# Mutating a nanobody against a bacterial monooxygenase family protein

The target is a bacterial protein of the antibiotic biosynthesis monooxygenase family.

Target sequence: MIRIAYKWKVQKSNQEKFKTAWAKATSKIRASKNGARGSVLLHSHQDSTEFLTIARWDTIESWQQFWKSPLKKEMQPMHDIAERLSVDVFEEIEDFTI

Starting nanobody, numbered sequentially along the chain: EVQLQASGGGLVQAGGSLRLSCAASRSLLDFLSMGWYRQAPGKQRELVASITDFGKLKYPDSVKGRFAISRDNAENTVYLQMNSLKPEDTAVYYCNTRDLRARDFWGQGTQVTVSS

Computed backbone of the complex, before any changes:
Amino acid sequence: MIRIAYKWKVQKSNQEKFKTAWAKATSKIRASKNGARGSVLLHSHQDSTEFLTIARWDTIESWQQFWKSPLKKEMQPMHDIAERLSVDVFEEIEDFTI
Amino acid sequence: EVQLQASGGGLVQAGGSLRLSCAASRSLLDFLSMGWYRQAPGKQRELVASITDFGKLKYPDSVKGRFAISRDNAENTVYLQMNSLKPEDTAVYYCNTRDLRARDFWGQGTQVTVSS
């Protein structure tokens, strides 16, 4: 399992639209049975314009295939109203969340 | 690995135009972003244009309205159109890509010299 962390800069006027765009994209991508396991949306307590989205994928290969696929365009509405600041790739070692 | 070949530099008079090209050895669909940077002697490398895989453009104020980045996915090539050139634009220009593992790749530079 891997985690893909996307950091976003989202102007205050766009934050509700960003949450809606993220929810629509996540729902469609997760439903495609391409190794996507969903995503979480986080809002920074330190910088009110900063959001973090963390996607879970079966493998890095499944995420790379998604990125080369037509399904990637489901993320376009998020990119239209926000700036992607970084993309970081992590190996999931352990998850003790309930 | 990724090989990037930049070309199109040269000598041009102030107010003139140049078009830089950067041919990639892989599909541009393999990258999160592509960009052009420049470095003058004794200065730090600075961003002059970038385009993301979703088509988002970024320019510093020093070149905004004068420079335009574009791409041709069929030719695996990134372009920089430079208009209204000034002597302060004189630098070595480098193309850069960032892949799906967030690794940066750099081309060989191409010299741009703008005479007054």

All structures and outcomes here are computed rather than measured, so real binding may differ.

## CDR1 and CDR3 near the target's W67 and K68

What does L to Q at position 29, in the binder's CDR1, do to the starting design?

Result: Predicted binding is about the same. L29 only grazes the target's K68, and Q29 makes no lasting contact, so the leucine seems to contribute little. The starting design remains the running best.

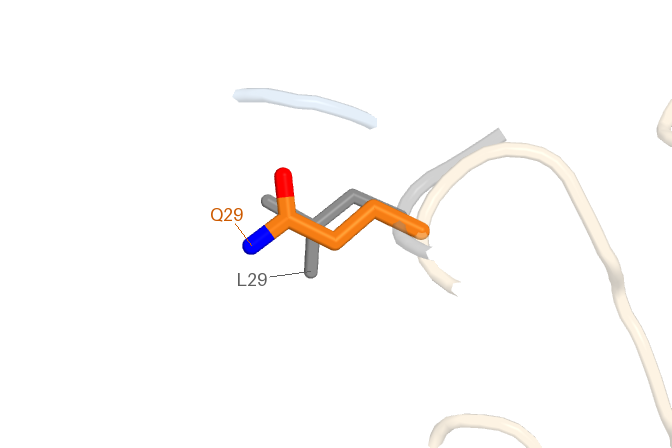
L to Q at position 29, with no target residue close enough to draw; in close-ups the old side chain is gray, the new one orange and the target blue. Here and below, any dashes link polar atoms that lie close in one sampled model; only those that persist from model to model count as bonds in the text.

How does the same mutation, L to Q, fare at position 32 of CDR1?

Result: Little change in affinity is expected, and the mutation is not kept. L32 rests against the target's W67 and V87, and its backbone hydrogen-bonds to the target's R84. Q32 merely brushes R84 and V87. The contacts do not explain why this loss costs so little.

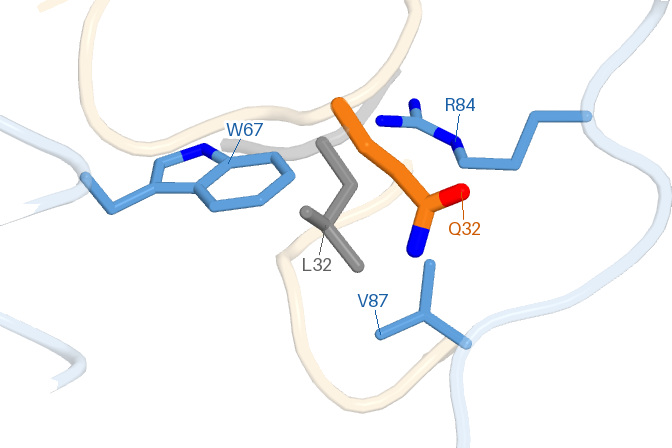
L to Q at position 32, with the target's W67, R84 and V87.

What about L to T at position 100, in CDR3?

Result: This mutant comes out level in the prediction and is set aside. L100 lies against W63, Q64 and W67 on a target helix, while the shorter threonine reaches only W63. The full length of leucine appears dispensable in this design.

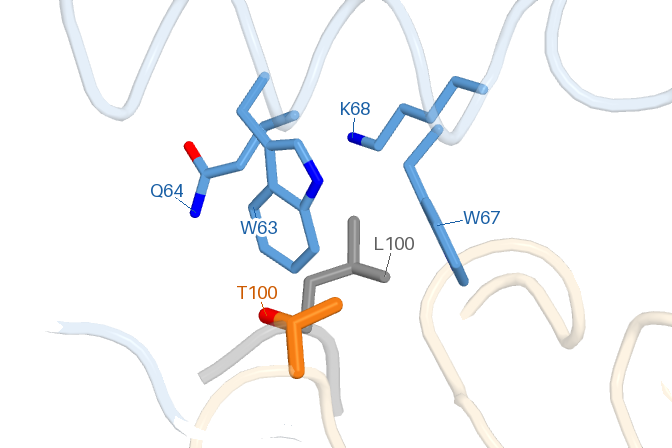
L to T at position 100, with the target's W63, Q64, W67 and K68.

## CDR2 and the target's helices

What happens with F to N at position 54, in CDR2?

Result: Predicted binding is far weaker. The F54 ring nestles among the target's W67, K72, M75, Q76 and H79, and its backbone hydrogen-bonds to Q76. With asparagine, the binder cannot be placed reliably. A small polar amide is probably a poor substitute for a broad nonpolar ring.

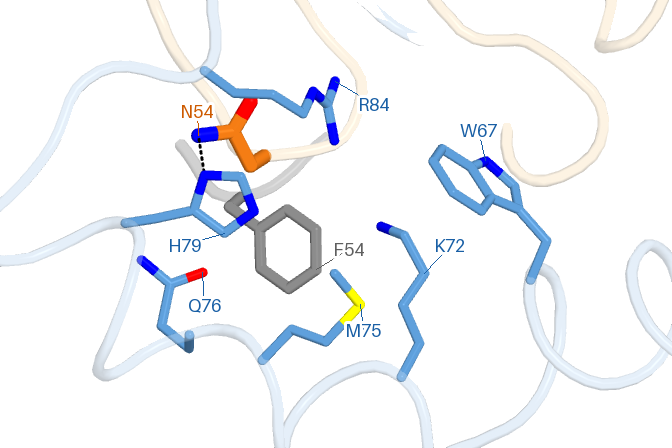
F to N at position 54, with the target's W67, K72, M75, Q76 and H79.

And next door, with D to Y at position 53?

Result: The mutation is expected to reduce affinity sharply. D53 sits against the target's W67, hydrogen-bonds to it and forms a salt bridge with the target's R84. Tyrosine removes the negative charge and adds bulk, either of which could explain why the mutant has no dependable pose.

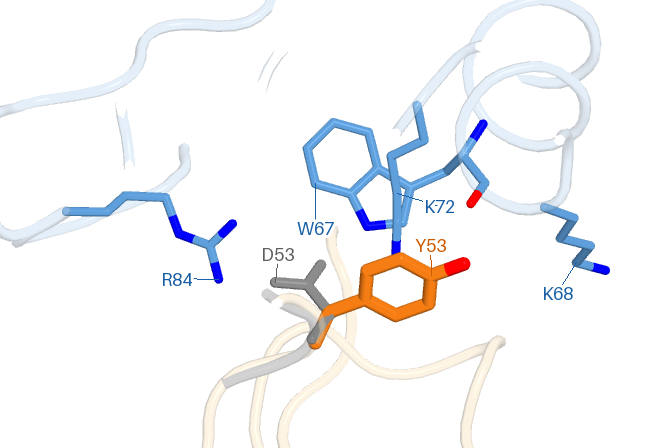
D to Y at position 53, laid onto the earlier pose, with the target's W67, K68, K72 and R84.

What if D to S at position 53 is combined with F to L at position 54?

Result: The pair is predicted to destabilize the complex greatly, and the pose becomes uncertain. Serine cannot form the salt bridge to the target's R84, and leucine offers the target's W67 and M75 less surface than the ring does. This mutant cannot separate the two effects.

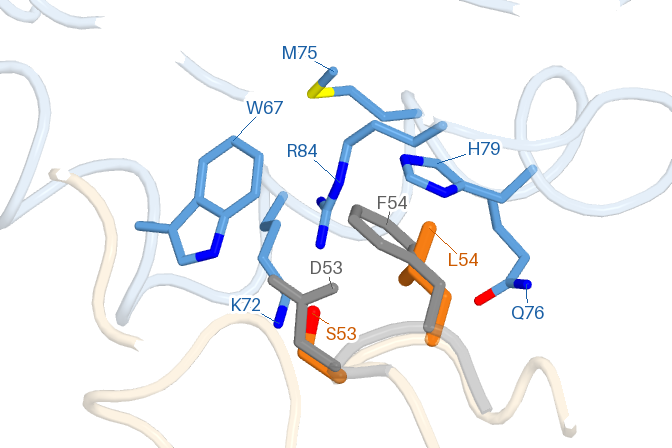
D to S at position 53 and F to L at position 54, laid onto the earlier pose, with the target's W67, M75 and R84.

How does F to V at position 54 fare by itself?

Result: It comes out far behind in the prediction, with no trustworthy arrangement on the target. Valine is nonpolar but short, and probably cannot span the site from the target's W67 to H79. Hydrophobic character alone seems insufficient.

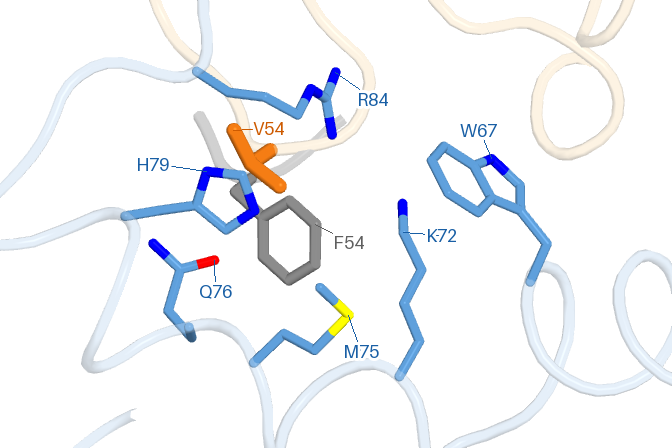
F to V at position 54, with the target's W67, M75, Q76 and H79.

What comes of L to Q at position 29 together with F to L at position 54?

Result: Much weaker binding is predicted, and the binder's placement is unclear. Q29 alone made little difference, which points to position 54. Even leucine apparently cannot reproduce the fit of a flat ring among the target's helical residues.

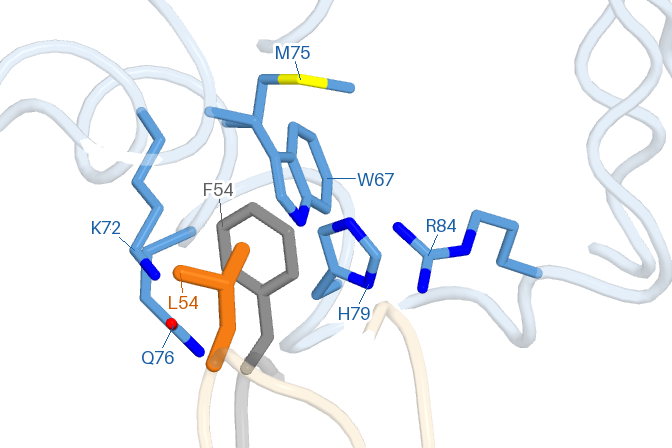
F to L at position 54, with the target's W67, K72, M75 and H79.

What about F to A at position 54 with R to I at position 101, in CDR3?

Result: The combination is expected to hurt. Alanine removes the ring, and isoleucine replaces an arginine that leans on the target's I60. Without a reliable pose or a separate test of I101, its share is unknown. The starting design is still the running best.

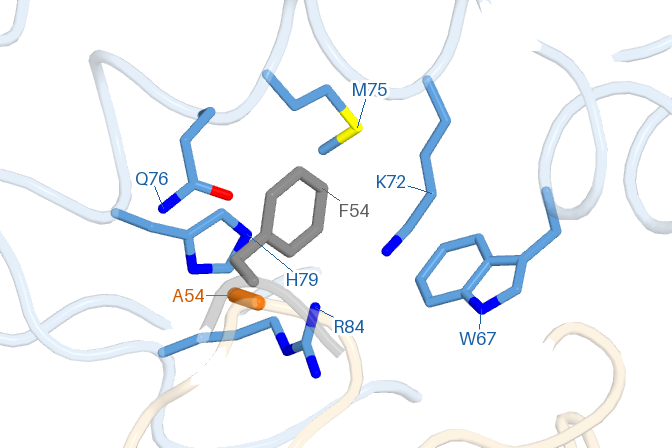
F to A at position 54, with the target's W67, M75, Q76 and H79.

## The margins of CDR2 and CDR1

What does L to I at position 57, in CDR2, do?

Result: It is expected to enhance affinity, and this mutant becomes the running best. Neither residue makes lasting contact with the target, so the contacts offer no explanation. Isoleucine branches close to the backbone and favors extended conformations, which might steady the strand leaving CDR2.

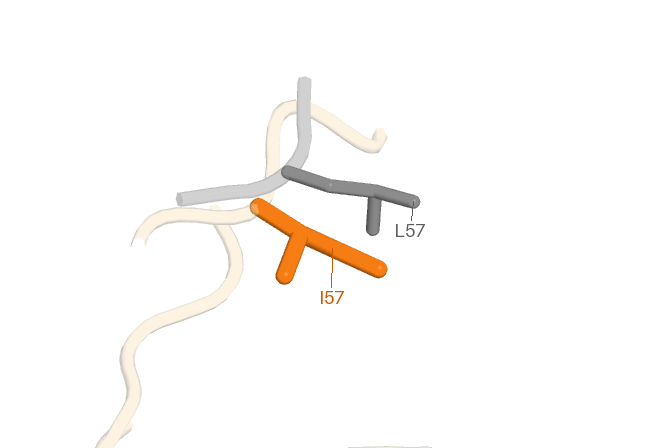
L to I at position 57, with no target residue close enough to draw.

How does L to Y at position 29 compare with this running best?

Result: Predicted binding is weaker, so L29 stays. Both side chains only skim the target's K68, leaving the decline unexplained by contacts. Since glutamine was tolerated, the bulky ring may suit the CDR1 loop less well.

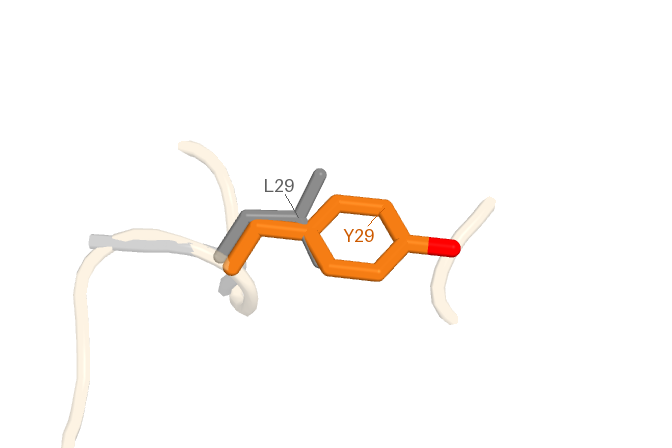
L to Y at position 29, with no target residue close enough to draw.

What follows from S to G at position 33, in CDR1?

Result: The mutant comes out ahead in the prediction and is the new running best, carrying I57 and G33. Neither serine nor glycine here holds a contact with the target, but the binder's L100 gains a backbone hydrogen bond to the target's Q64. Removing the side chain may let CDR3 settle against that helix.

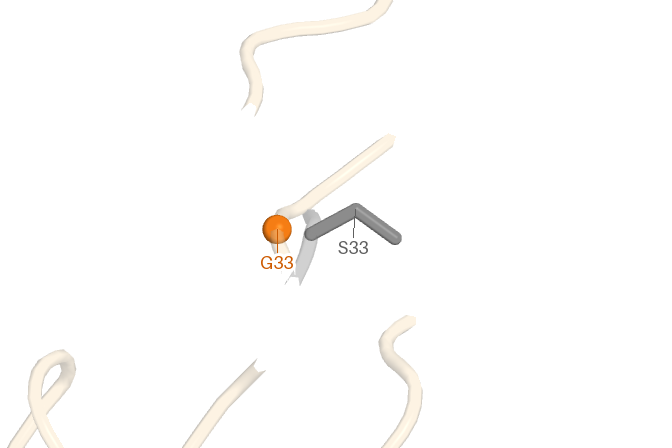
S to G at position 33, with no target residue close enough to draw.

## The three loops across the target's helices and strand

What is the effect of L to G at position 32?

Result: A large drop in affinity is expected. G32 keeps the backbone hydrogen bond to the target's R84 but loses the packing against W67 and V87. The binder's L100 also loses its hydrogen bond to the target's Q64 and its packing against Q64 and K68. Glutamine was tolerated here in the starting design, so the position may simply need some bulk, or consecutive glycines at 32 and 33 may loosen the loop too much.

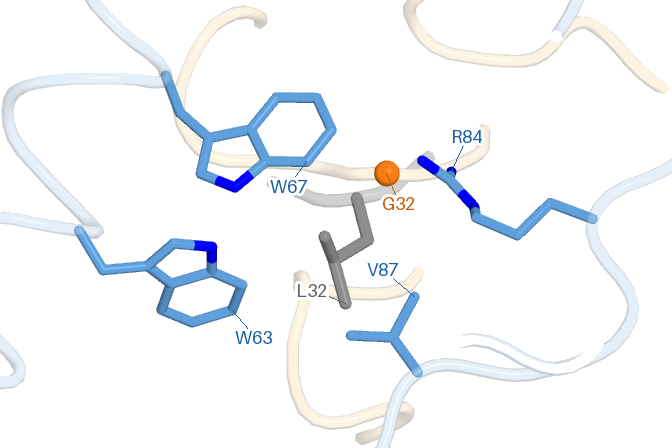
L to G at position 32, with the target's W63, W67, R84 and V87.

What happens with L to P at position 100?

Result: Proline is predicted to destabilize the complex severely. It still meets the target's W63 and W67, but loses the packing against Q64 and K68 and the backbone hydrogen bond to Q64. The salt bridge from the binder's D30 to the target's K68 also disappears. Threonine was tolerated earlier with less packing, so the likelier cause is proline's constraint on the backbone.

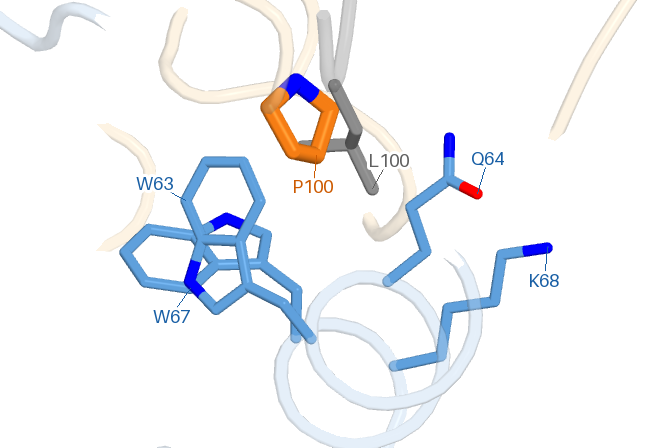
L to P at position 100, with the target's W63, Q64, W67 and K68.

How does R to Y at position 26, in CDR1, fare alongside F to T at position 54?

Result: This mutant falls far behind in the prediction and has no settled pose. R26 has no regular target contact, whereas threonine gives up the extensive packing of F54. Position 54 is the likelier cause, although Y26 is not tested alone.

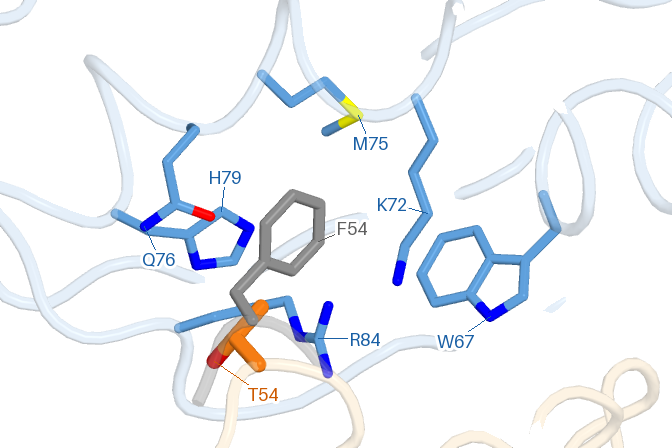
F to T at position 54, with the target's W67, K72, M75 and Q76.

What does A to G at position 102, in CDR3, do?

Result: It is expected to reduce affinity. A102 lightly touches V87 and V89 on the target's strand, and glycine loses both contacts. The binder's L100 also gives up its hydrogen bond to the target's Q64 and its packing against K68. A more flexible CDR3 may sit less securely.

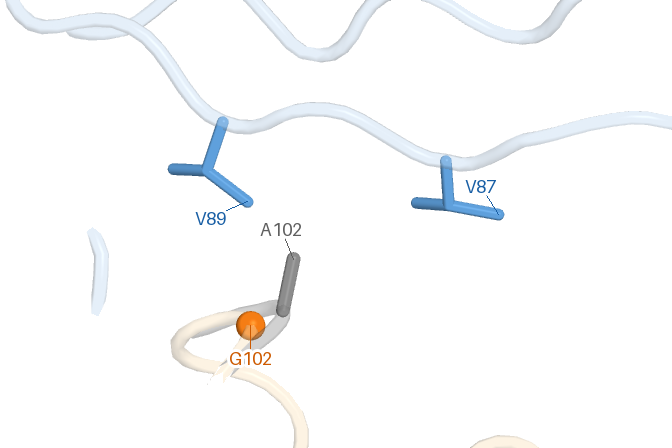
A to G at position 102, with the target's V87 and V89.

What about F to G at position 54 with R to W at position 101?

Result: Predicted binding is much weaker, and no reliable complex emerges. Glycine leaves nothing to fill the site of the F54 ring, which could account for the whole decline. Whether tryptophan suits the spot beside the target's I60 remains open. The design with I57 and G33 is still the running best.

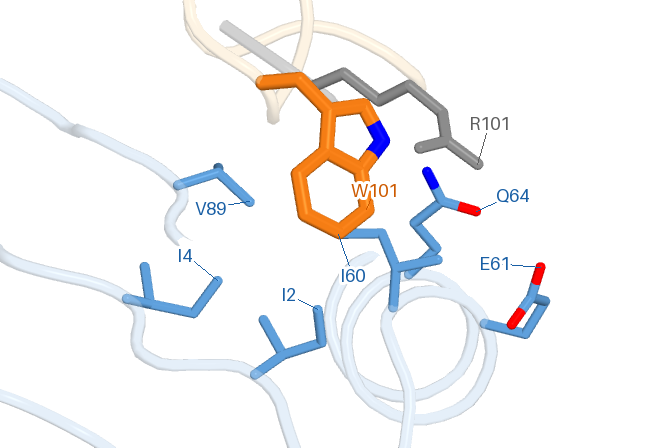
R to W at position 101, laid onto the earlier pose, with target residues including I60, E61, Q64 and V89.

What comes of L to Q at position 29 with D to E at position 104, in CDR3?

Result: The pair is expected to help, and both mutations join the running best. Q29 brushes the target's K68 just as L29 does, and neither acid at 104 has a lasting target contact, so contacts do not explain the gain. Q29 alone was neutral in the starting design, which hints at E104, but the background has changed and neither can take sole credit.

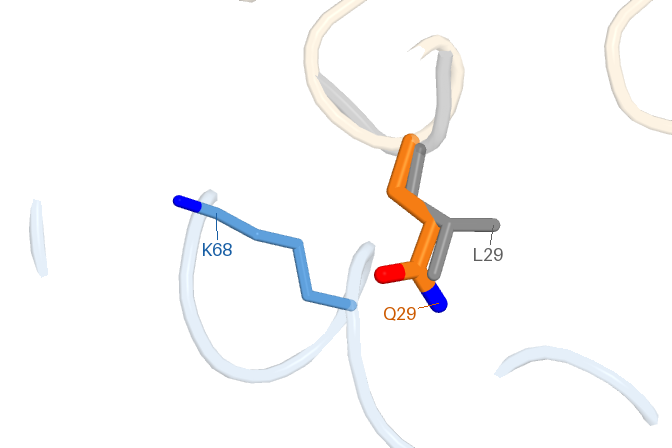
L to Q at position 29, with the target's K68.

What happens when D to Q at position 30, in CDR1, is paired with D to M at position 53?

Result: Affinity is predicted to fall steeply, and the mutant is not kept. In the running best, D30 forms a salt bridge with the target's K68. D53 bridges to the target's K72 and R84, packs against W67 and K72, and hydrogen-bonds to W67 and, through backbone, to K72. The mutant cannot be positioned with confidence, plausibly because two negative charges facing a positive patch are gone. Their separate contributions are unknown.

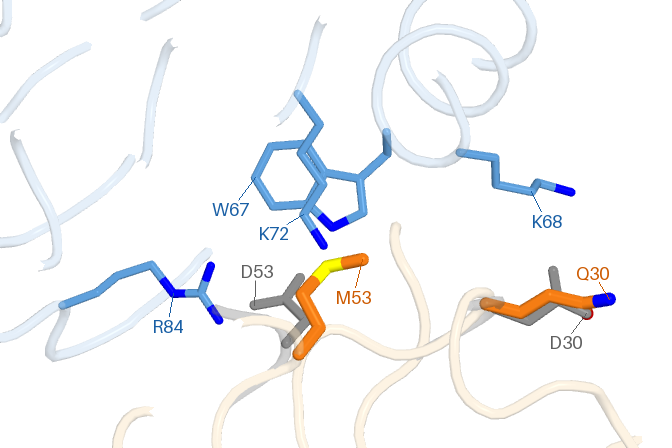
D to Q at position 30 and D to M at position 53, laid onto the earlier pose, with the target's W67, K68, K72 and R84.

## The whole interface

The best design overall carries four mutations: L to Q at position 29, S to G at position 33, L to I at position 57 and D to E at position 104. Its predicted binding is far stronger than that of the starting design, and its interface is modelled with confidence.

Final sequence: EVQLQASGGGLVQAGGSLRLSCAASRSLQDFLGMGWYRQAPGKQRELVASITDFGKIKYPDSVKGRFAISRDNAENTVYLQMNSLKPEDTAVYYCNTRDLRAREFWGQGTQVTVSS

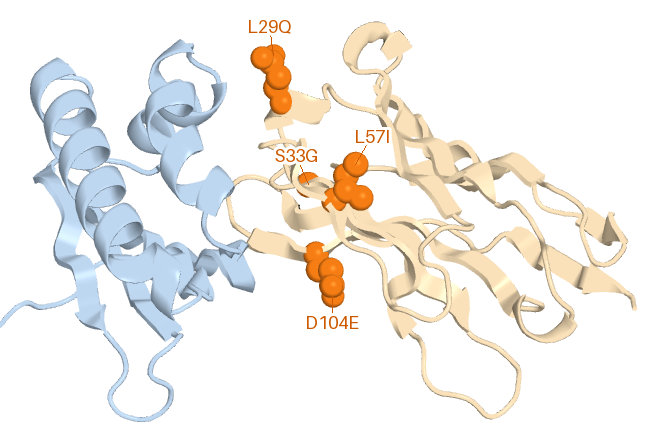
The final complex, with the target pale blue, the binder pale orange and the side chains that differ from the start as orange spheres.

The predictions favor surrounding the target's W67 with the binder's L32, D53, F54 and L100. Position 54 appears to need its aromatic ring, which also meets the target's K72, M75, Q76 and H79. Every mutant with a smaller residue there falls behind in the prediction, though other aromatics are untested.

They also favor complementary charges: a compact acid at binder position 53 for the target's K72 and R84. The modelled interface further pairs the binder's D30 with the target's K68 and the binder's K58 with the target's E83, although neither is tested alone.

Binder positions 32 and 100 suit a medium side chain such as leucine, with glutamine and threonine respectively tolerated in the starting design. The binder's R101 rests on the target's I60, and A102 lies beside the target's V87 and V89. The predictions argue against glycine at 32 or 102, proline at 100 and tyrosine at 29 or 53. They favor preserving the central contacts while adjusting residues with little or no target contact, where all the predicted gains arise.